Interviewer: The target is an MGMT family protein from the TACK group: MPLLVYQIKEGKIRRAKIEDYIEIVSAILQLIPEGRVSSYGSIAKALNVNPKLIGKIMKLNKHPIVYPCHRIIKSDGKIGGYSGPGGQKFKKMLLEFEGVKILKNDRVDLESFIDINDLCR

The starting nanobody, numbered sequentially along its chain, is: QVQLVESGGGLVQPGGSLRLSCAASGIIFSRSIMGWYRQAPGKQRELVARSFPGGIIQYADSVKGRFTISRDNDKSTVYLQMNSLKPEDTAVYYCNIFGFGPGGSGTDASWGQGTQVTVSS

Modelled complex:
């Protein structure tokens, strides 16, 4: 299912561009509350895109306080990388501070997980 | 507490039109992800259309070009305009909203009780 953009001024629909995907991923990030996480795979499925695109968008995040990309983990449940200062180590510290339980092998407890694709089902 | 009120279902002949409405309360509507889903007897619930903030939308392939999702932030209402209806569109249609509750607490995912759409000669 491709993403479309309604152009209000023209009353027309166009295909989404990279800037639109950045906007929607940013909106999804804001919906993930403190103490919860989601995954690249979950967002990618919801948007019908390659998970690598989600990762690219996260690297472009210039406002990590407003758009908390540290709350996005790998599909296998591992914390994954962090483009912000301090890398994965800092991401882990942020998640623990927010109340996310991190298990052996840097896996996040499933109780903290929100599946963006299935939530909308 | 989030509340959803669906309306607009009914009996219509093939080729006809219906407009579904879903009025929401208890949520920050303008920042919410909203969708229409449907479930035919004996089948799993399926996504029909989804609306993201910023005018970004998705459609199932089976309804693309025939159905239009829209939202009115001032009325806190999401719509599904259904044109060129087919017997295969017969189902209970459900509204779904994912967003922040009043006061900005947590992510609330809520479902309506459904409205029946029947397309029959």
């Amino acid at each position: 299912m491709p993403l479309l953009v309604y152009q209000i001024k023209e009353g027309k629909i166009r295909r989404a561009k990279i800037e639109d995907y950045i906007e929607i991923v940013s909106a999804i990030l804001q919906l993930i509350p403190e103490g919860r996480v989601s995954s690249y795979g979950s967002i990618a499925k919801a948007l019908n895109v390659n998970p690598k695109l989600i990762g690219k968008i996260m690297k472009l995040n210039k406002h990590p306080i407003v758009y908390p990309c540290h709350r996005i983990i790998k599909s296998d449940g591992k914390i994954g990388g962090y483009s912000g200062p301090g890398g994965q180590k800092f991401k882990k510290m942020l998640l623990e501070f927010e109340g996310v339980k991190i298990l052996k092998n840097d896996r996040v407890d499933l109780e903290s997980f929100i599946d963006i694709n299935d939530l909308c089902r | 507490q989030v509340q959803l009120v669906e309306s607009g279902g009914g009996l219509v002949q093939p080729g006809g039109s219906l407009r579904l409405s879903c009025a929401a309360s208890g949520i920050i509507f303008s920042r919410s992800i909203m969708g229409w889903y449907r479930q035919a007897p004996g089948k799993q619930r399926e996504l029909v259309a989804r609306s993201f903030p910023g005018g970004i939308i998705q459609y199932a392939d089976s309804v693309k070009g025939r159905f239009t999702i829209s939202r009115d932030n001032d009325k806190s209402t999401v719509y599904l305009q259904m044109n060129s209806l087919k017997p295969e569109d017969t189902a209970v249609y459900y509204c779904n909203i994912f967003g922040f509750g009043p006061g900005g607490s947590g992510t609330d995912a809520s479902w309506g009780q459904g409205t029946q759409v029947t397309v029959s000669s």

Designer: All structures and effects on binding here are computed estimates, untested by experiment.

Interviewer: The first candidate changes the binder's F to Y at position 52 and Y to A at 59, both in CDR2, and A to I at 109 in CDR3. What happens?

Designer: Computed binding goes up, and all three are kept. Y52 retains the old ring's contacts with target I24 and L47. A59 gives up target L4 and only grazes M1, while I109 offers target L119 a larger hydrophobic group than alanine did. No single mutation can take the credit.

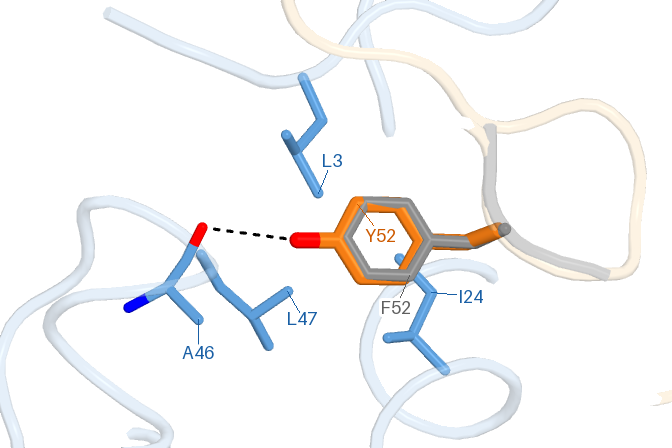
F to Y at 52 near target I24 and L47, with old side chains gray, new ones orange and target residues blue. Only one of the repeated predictions is pictured each time, with dashes for its possible hydrogen bonds; the description keeps to bonds found in a majority of the models.

Interviewer: What about Y to D at position 52?

Designer: The modelled interface deteriorates sharply, with no reliable placement of the binder. Tyrosine lies against target I24 and L47, and a short, charged aspartate probably suits that oily surface poorly. Y52 stays.

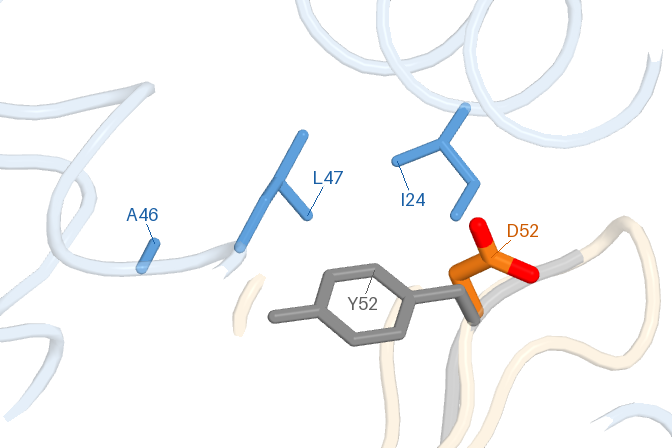
Y to D at 52, overlaid on the earlier pose, near target I24 and L47.

Interviewer: And I to L at position 56, in CDR2?

Designer: Computed binding rises, making this the best design so far. Leucine keeps target L3 and I24 but leaves D20. Elsewhere, binder I33 reaches target L119, R50 hydrogen-bonds to the target's I116 backbone, and R71 meets target I8. Moving the side chain's branch point may let the binder settle better.

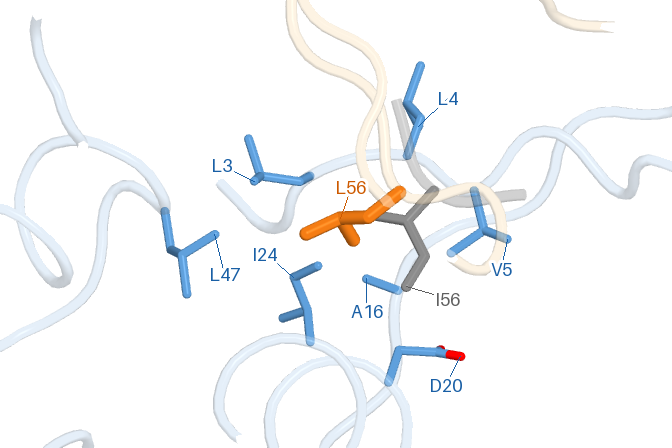
I to L at 56 among target L3, D20 and I24.

Interviewer: Suppose CDR2 takes G to M at position 54 and G to N at 55?

Designer: Computed binding is about unchanged, so neither is kept. M54 reaches target E23, where glycine only brushed V5 and I8. N55 preserves the backbone hydrogen bond with target Y6 and adds contact with Y6 and I8. However, binder I57 and S70 lose Y6, and R71 loses I8, possibly cancelling the gains.

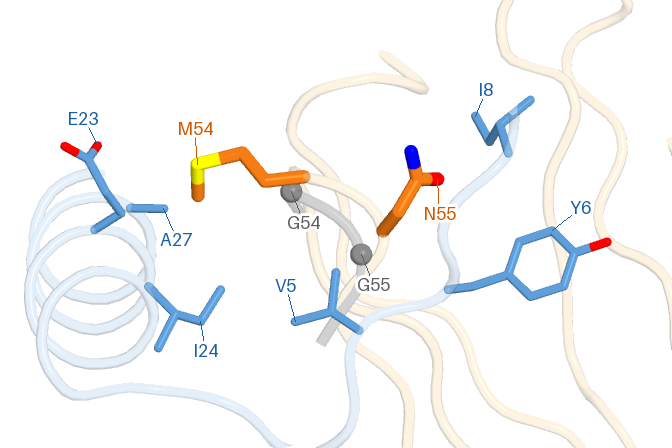
G to M at 54 and G to N at 55 near target Y6, I8 and E23.

Interviewer: How does G to M at position 54 do alone?

Designer: The modelled interface deteriorates, and G54 remains. Methionine again meets target E23, and binder R71 again loses target I8. Even a new salt bridge from binder D108 to target R36 does not compensate. A hydrophobic side chain may gain little beside glutamate.

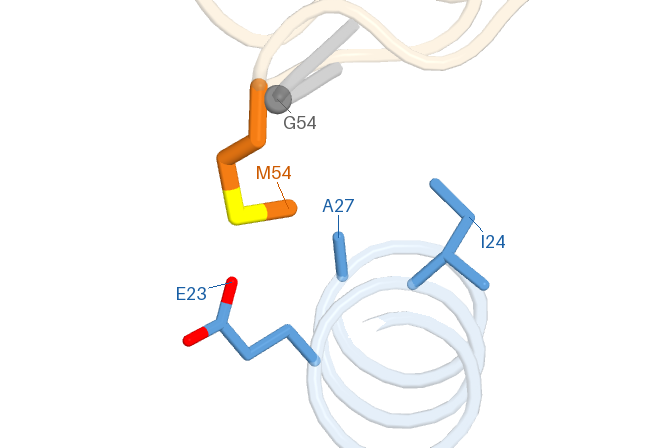
G to M at 54 beside target E23, I24 and A27.

Interviewer: In CDR3, what comes of F to Y at position 100?

Designer: Computed binding holds level, and the mutation is set aside. Phenylalanine rests on target Q30 and L31; tyrosine keeps L31, reaches P33 and hydrogen-bonds to the Q30 backbone. Meanwhile, binder I109 loses target R121, so this looks like an even trade.

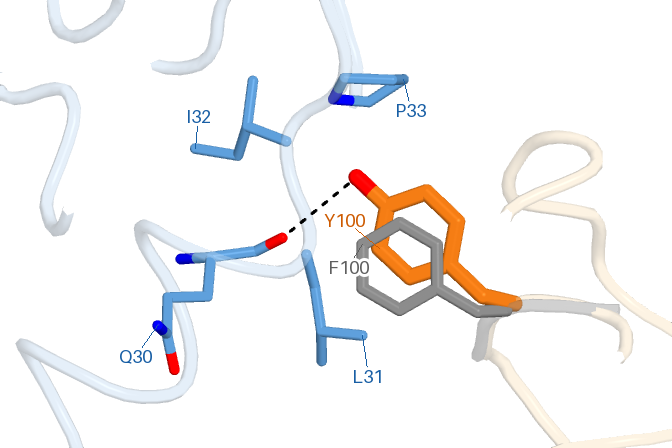
F to Y at 100 near target Q30, L31 and P33.

Interviewer: Take Y to A at position 52, I to V at 57 and I to V at 109 together.

Designer: Computed binding falls steeply, no dependable complex emerges, and the candidate is dropped. All three side chains shrink. Y52 covered target I24 and L47, I57 lay against L4 and Y6, and I109 against L119 and R121. Losing the ring is a plausible cause, but it is not isolated here.

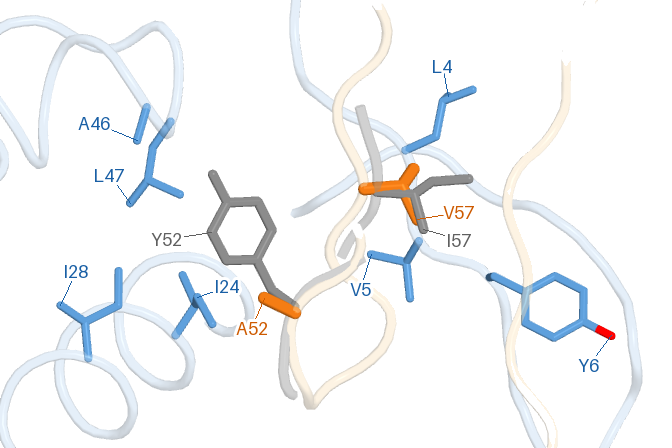
Y to A at 52 and I to V at 57, overlaid on the earlier pose, near target L4, Y6, I24 and L47.

Interviewer: What about G to N at position 55, F to Y at 100 and G to P at 101?

Designer: The modelled interface improves, and all three carry forward. N55 keeps the backbone bond to target Y6 and adds I8. Y100 again bonds to the target's Q30 backbone and reaches P33. Position 101 has no persistent target contact either way, though proline might stiffen CDR3. Since Y100 alone made little difference, the gain seems to need one or both companions.

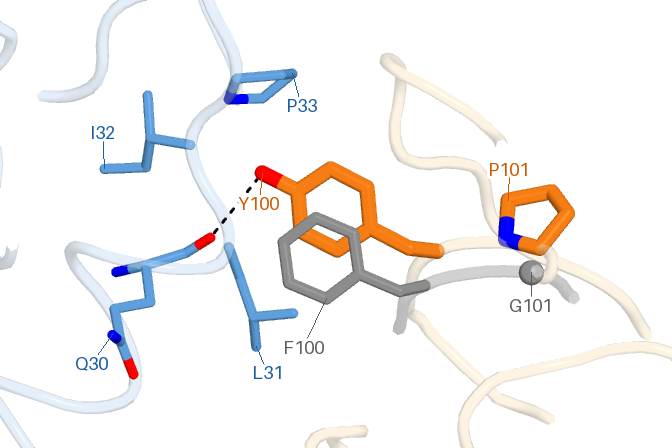
F to Y at 100 and G to P at 101 near target Q30, L31 and P33.

Interviewer: On that background, what does G to M at position 54 do?

Designer: Computed binding hardly moves, so glycine stays. Methionine now lies against target E23 and I24, where glycine merely skimmed E23. Both candidates pairing M54 with N55 come out level, whereas M54 beside G55 loses ground, suggesting that its surroundings matter.

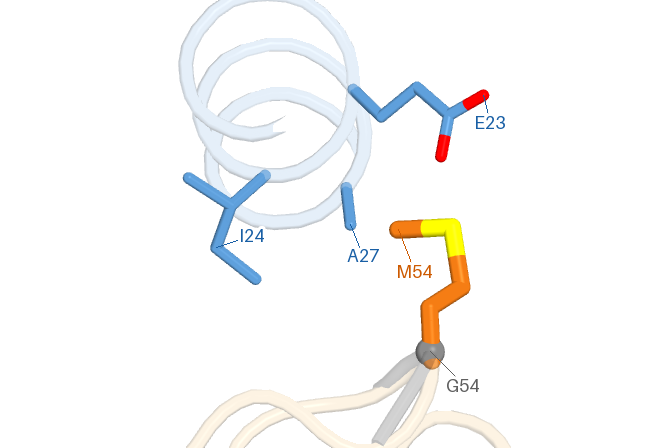
G to M at 54 near target E23 and I24.

Interviewer: Consider I to L at position 33 in CDR1, A to Y at 59, and F to L at 98 in CDR3.

Designer: The modelled interface deteriorates badly, and none is kept. Both leucines retain target L31, but L33 loses target L119 and L98 loses I114. Y59 regains target L4, while binder Y37 loses C120 and N96 loses its bond to the L119 backbone. Poorer coverage of the target's hydrophobic C-terminal stretch may be responsible.

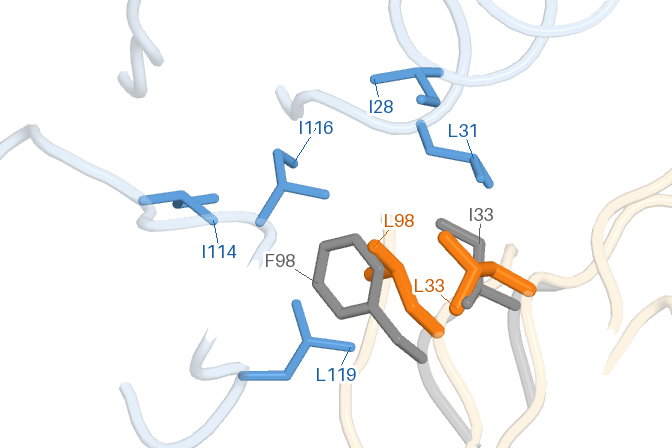
I to L at 33 and F to L at 98 near target L31, I114 and L119.

Interviewer: And F to W at position 98 with Y to S at 100?

Designer: Down goes computed binding, so both are discarded. Tryptophan keeps target L31 and L119, swapping I114 for I32 and I116. Serine only brushes target L31, giving up P33 and the Q30 backbone bond. Binder R50 also loses its bond to target I116. Either the larger ring at 98 or the missing one at 100 could be responsible.

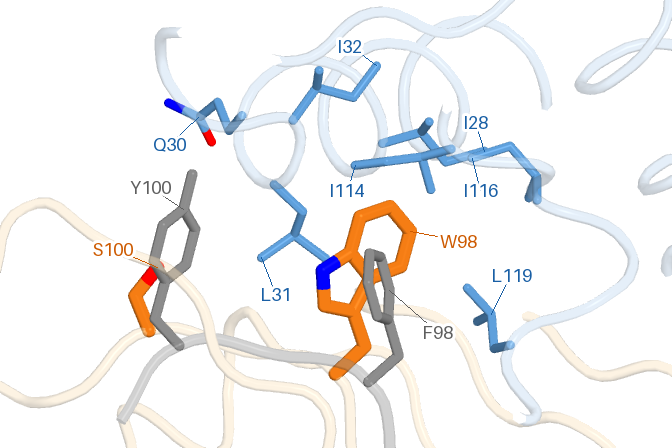
F to W at 98 and Y to S at 100 near target Q30, L31, I116 and L119.

Interviewer: What follows from R to I at position 50 in CDR2, A to P at 59 and G to S at 106 in CDR3?

Designer: A large drop in computed binding, with no trustworthy pose, so the best design so far stands. R50 hydrogen-bonded to the backbone of target I116 and N117, which isoleucine's side chain cannot do. A59 and G106 only skimmed target M1 and P33 respectively, but replacing them could alter the binder's backbone shape.

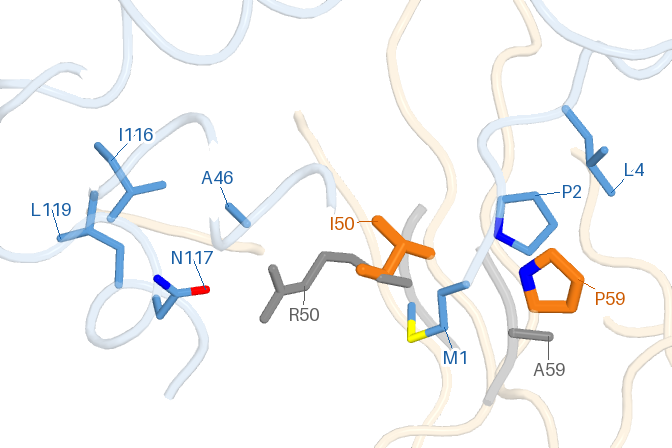
R to I at 50 and A to P at 59 near target M1, I116 and N117.

Interviewer: How about L to Q at position 56 and P to R at 102 in CDR3?

Designer: The modelled interface improves, and both are adopted. Glutamine gives up target V5 and D20, keeps L3 and I24, and hydrogen-bonds to E23. Its methylenes and amide seem suited to this boundary between oily and acidic surface. Position 102 makes no lasting target contact before or after, but an indirect contribution remains possible.

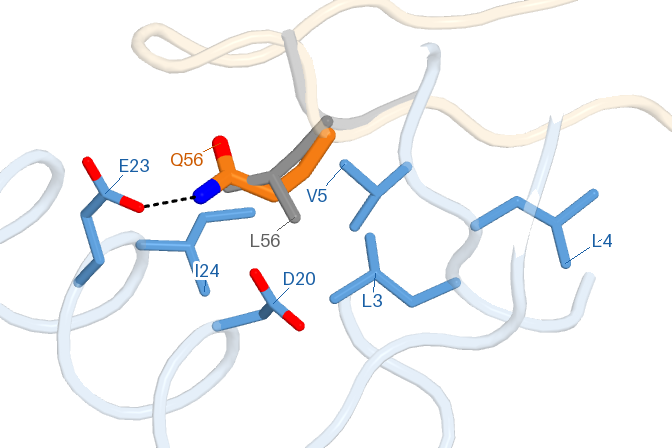
L to Q at 56 near target L3, E23 and I24.

Interviewer: Now R to S at position 50, N to D at 96 in CDR3, and F to N at 98?

Designer: Computed binding plunges, the binder finds no convincing position, and the candidate is rejected. R50 bonded to the target's I116 and N117 backbone, N96 to the L119 backbone, and F98 covered L31, I114 and L119. Serine lacks arginine's reach, aspartate lacks asparagine's side-chain donor, and asparagine is a poor substitute for a hydrophobic ring. Any could contribute.

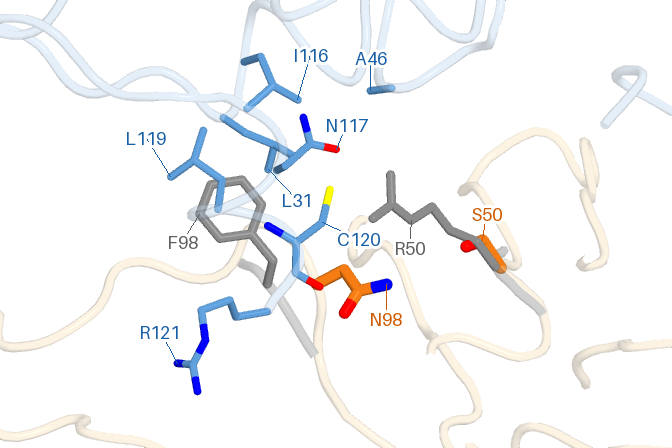
R to S at 50 and F to N at 98 near target L31, I116, N117 and L119.

Interviewer: What of N to Y at position 55 and F to A at 98?

Designer: The modelled interface deteriorates markedly, so neither stays. Y55 keeps asparagine's contacts with target Y6 and I8, but A98 loses target L31 and I114 and scarcely reaches L119. The binder shifts, and its I33, Y37 and L47 lose target L119, C120 and M1 respectively. That points toward the missing ring at 98, without proving it.

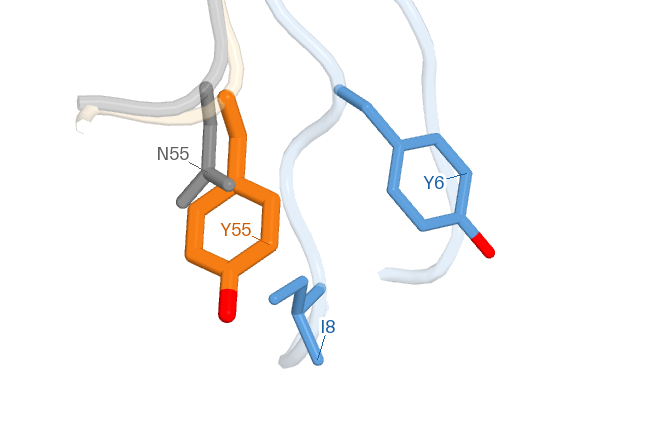
N to Y at 55 beside target Y6 and I8.

Interviewer: And Y to F at position 52, N to G at 55 and Y to L at 100?

Designer: Computed binding goes down, and these are left out. F52 retains target L3, I24 and L47. G55 keeps the backbone bond to target Y6 but loses I8, while L100 holds only target L31, losing Q30 and P33. Binder R50 and N96 also lose bonds to target I116 and L119. Together, these losses probably outweigh a new bond from Q56 to target D20.

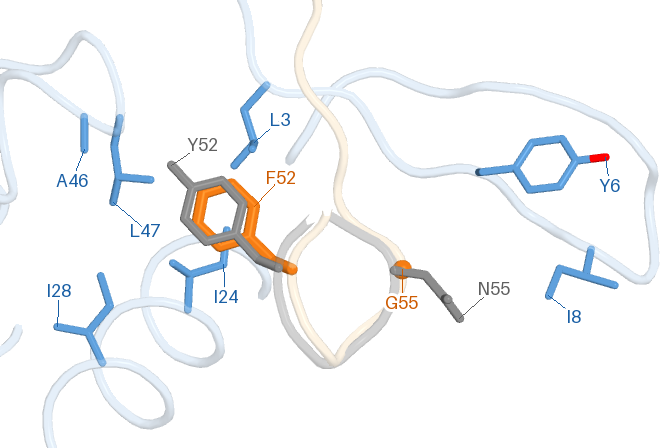
Y to F at 52 and N to G at 55 near target Y6, I8, I24 and L47.

Interviewer: Which design comes out best overall?

Designer: The one that gained Q56 and R102, also carrying Y52, N55, A59, Y100, P101 and I109. Its computed binding is far above the start's, and its interface is confidently predicted.

Its sequence is: QVQLVESGGGLVQPGGSLRLSCAASGIIFSRSIMGWYRQAPGKQRELVARSYPGNQIQAADSVKGRFTISRDNDKSTVYLQMNSLKPEDTAVYYCNIFGYPRGGSGTDISWGQGTQVTVSS

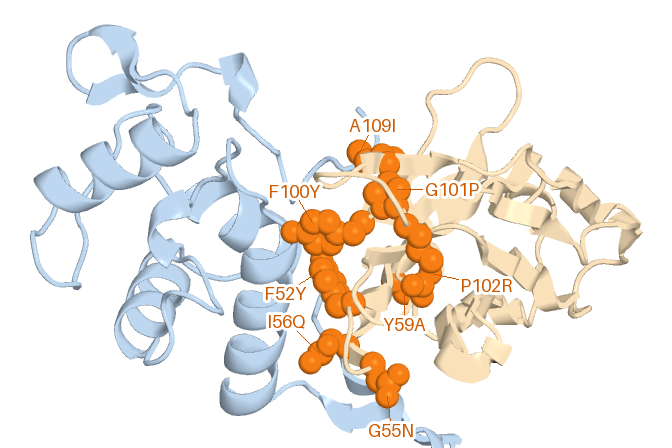
The final complex, target pale blue and binder pale orange, with side chains that differ from the start as orange spheres.

Interviewer: What does this target want from a binder?

Designer: The predictions favor covering two hydrophobic areas. Against target L3, I24 and L47, they favor an aromatic residue at binder position 52, with Q56 bridging to target E23. The backbone at binder positions 55 and 57 pairs with target Y6 and L4. Around target L31, I114 and L119, they favor F98 flanked by I33 and I109, with Y100 extending to target Q30 and P33. Binder R50 and N96 supply hydrogen bonds to the target's C-terminal backbone.

The predictions argue against aspartate at 52 and show no benefit from methionine at 54. Candidates that replace R50 or F98, or remove the ring at 100, all lose computed binding, though those mutations always come with others.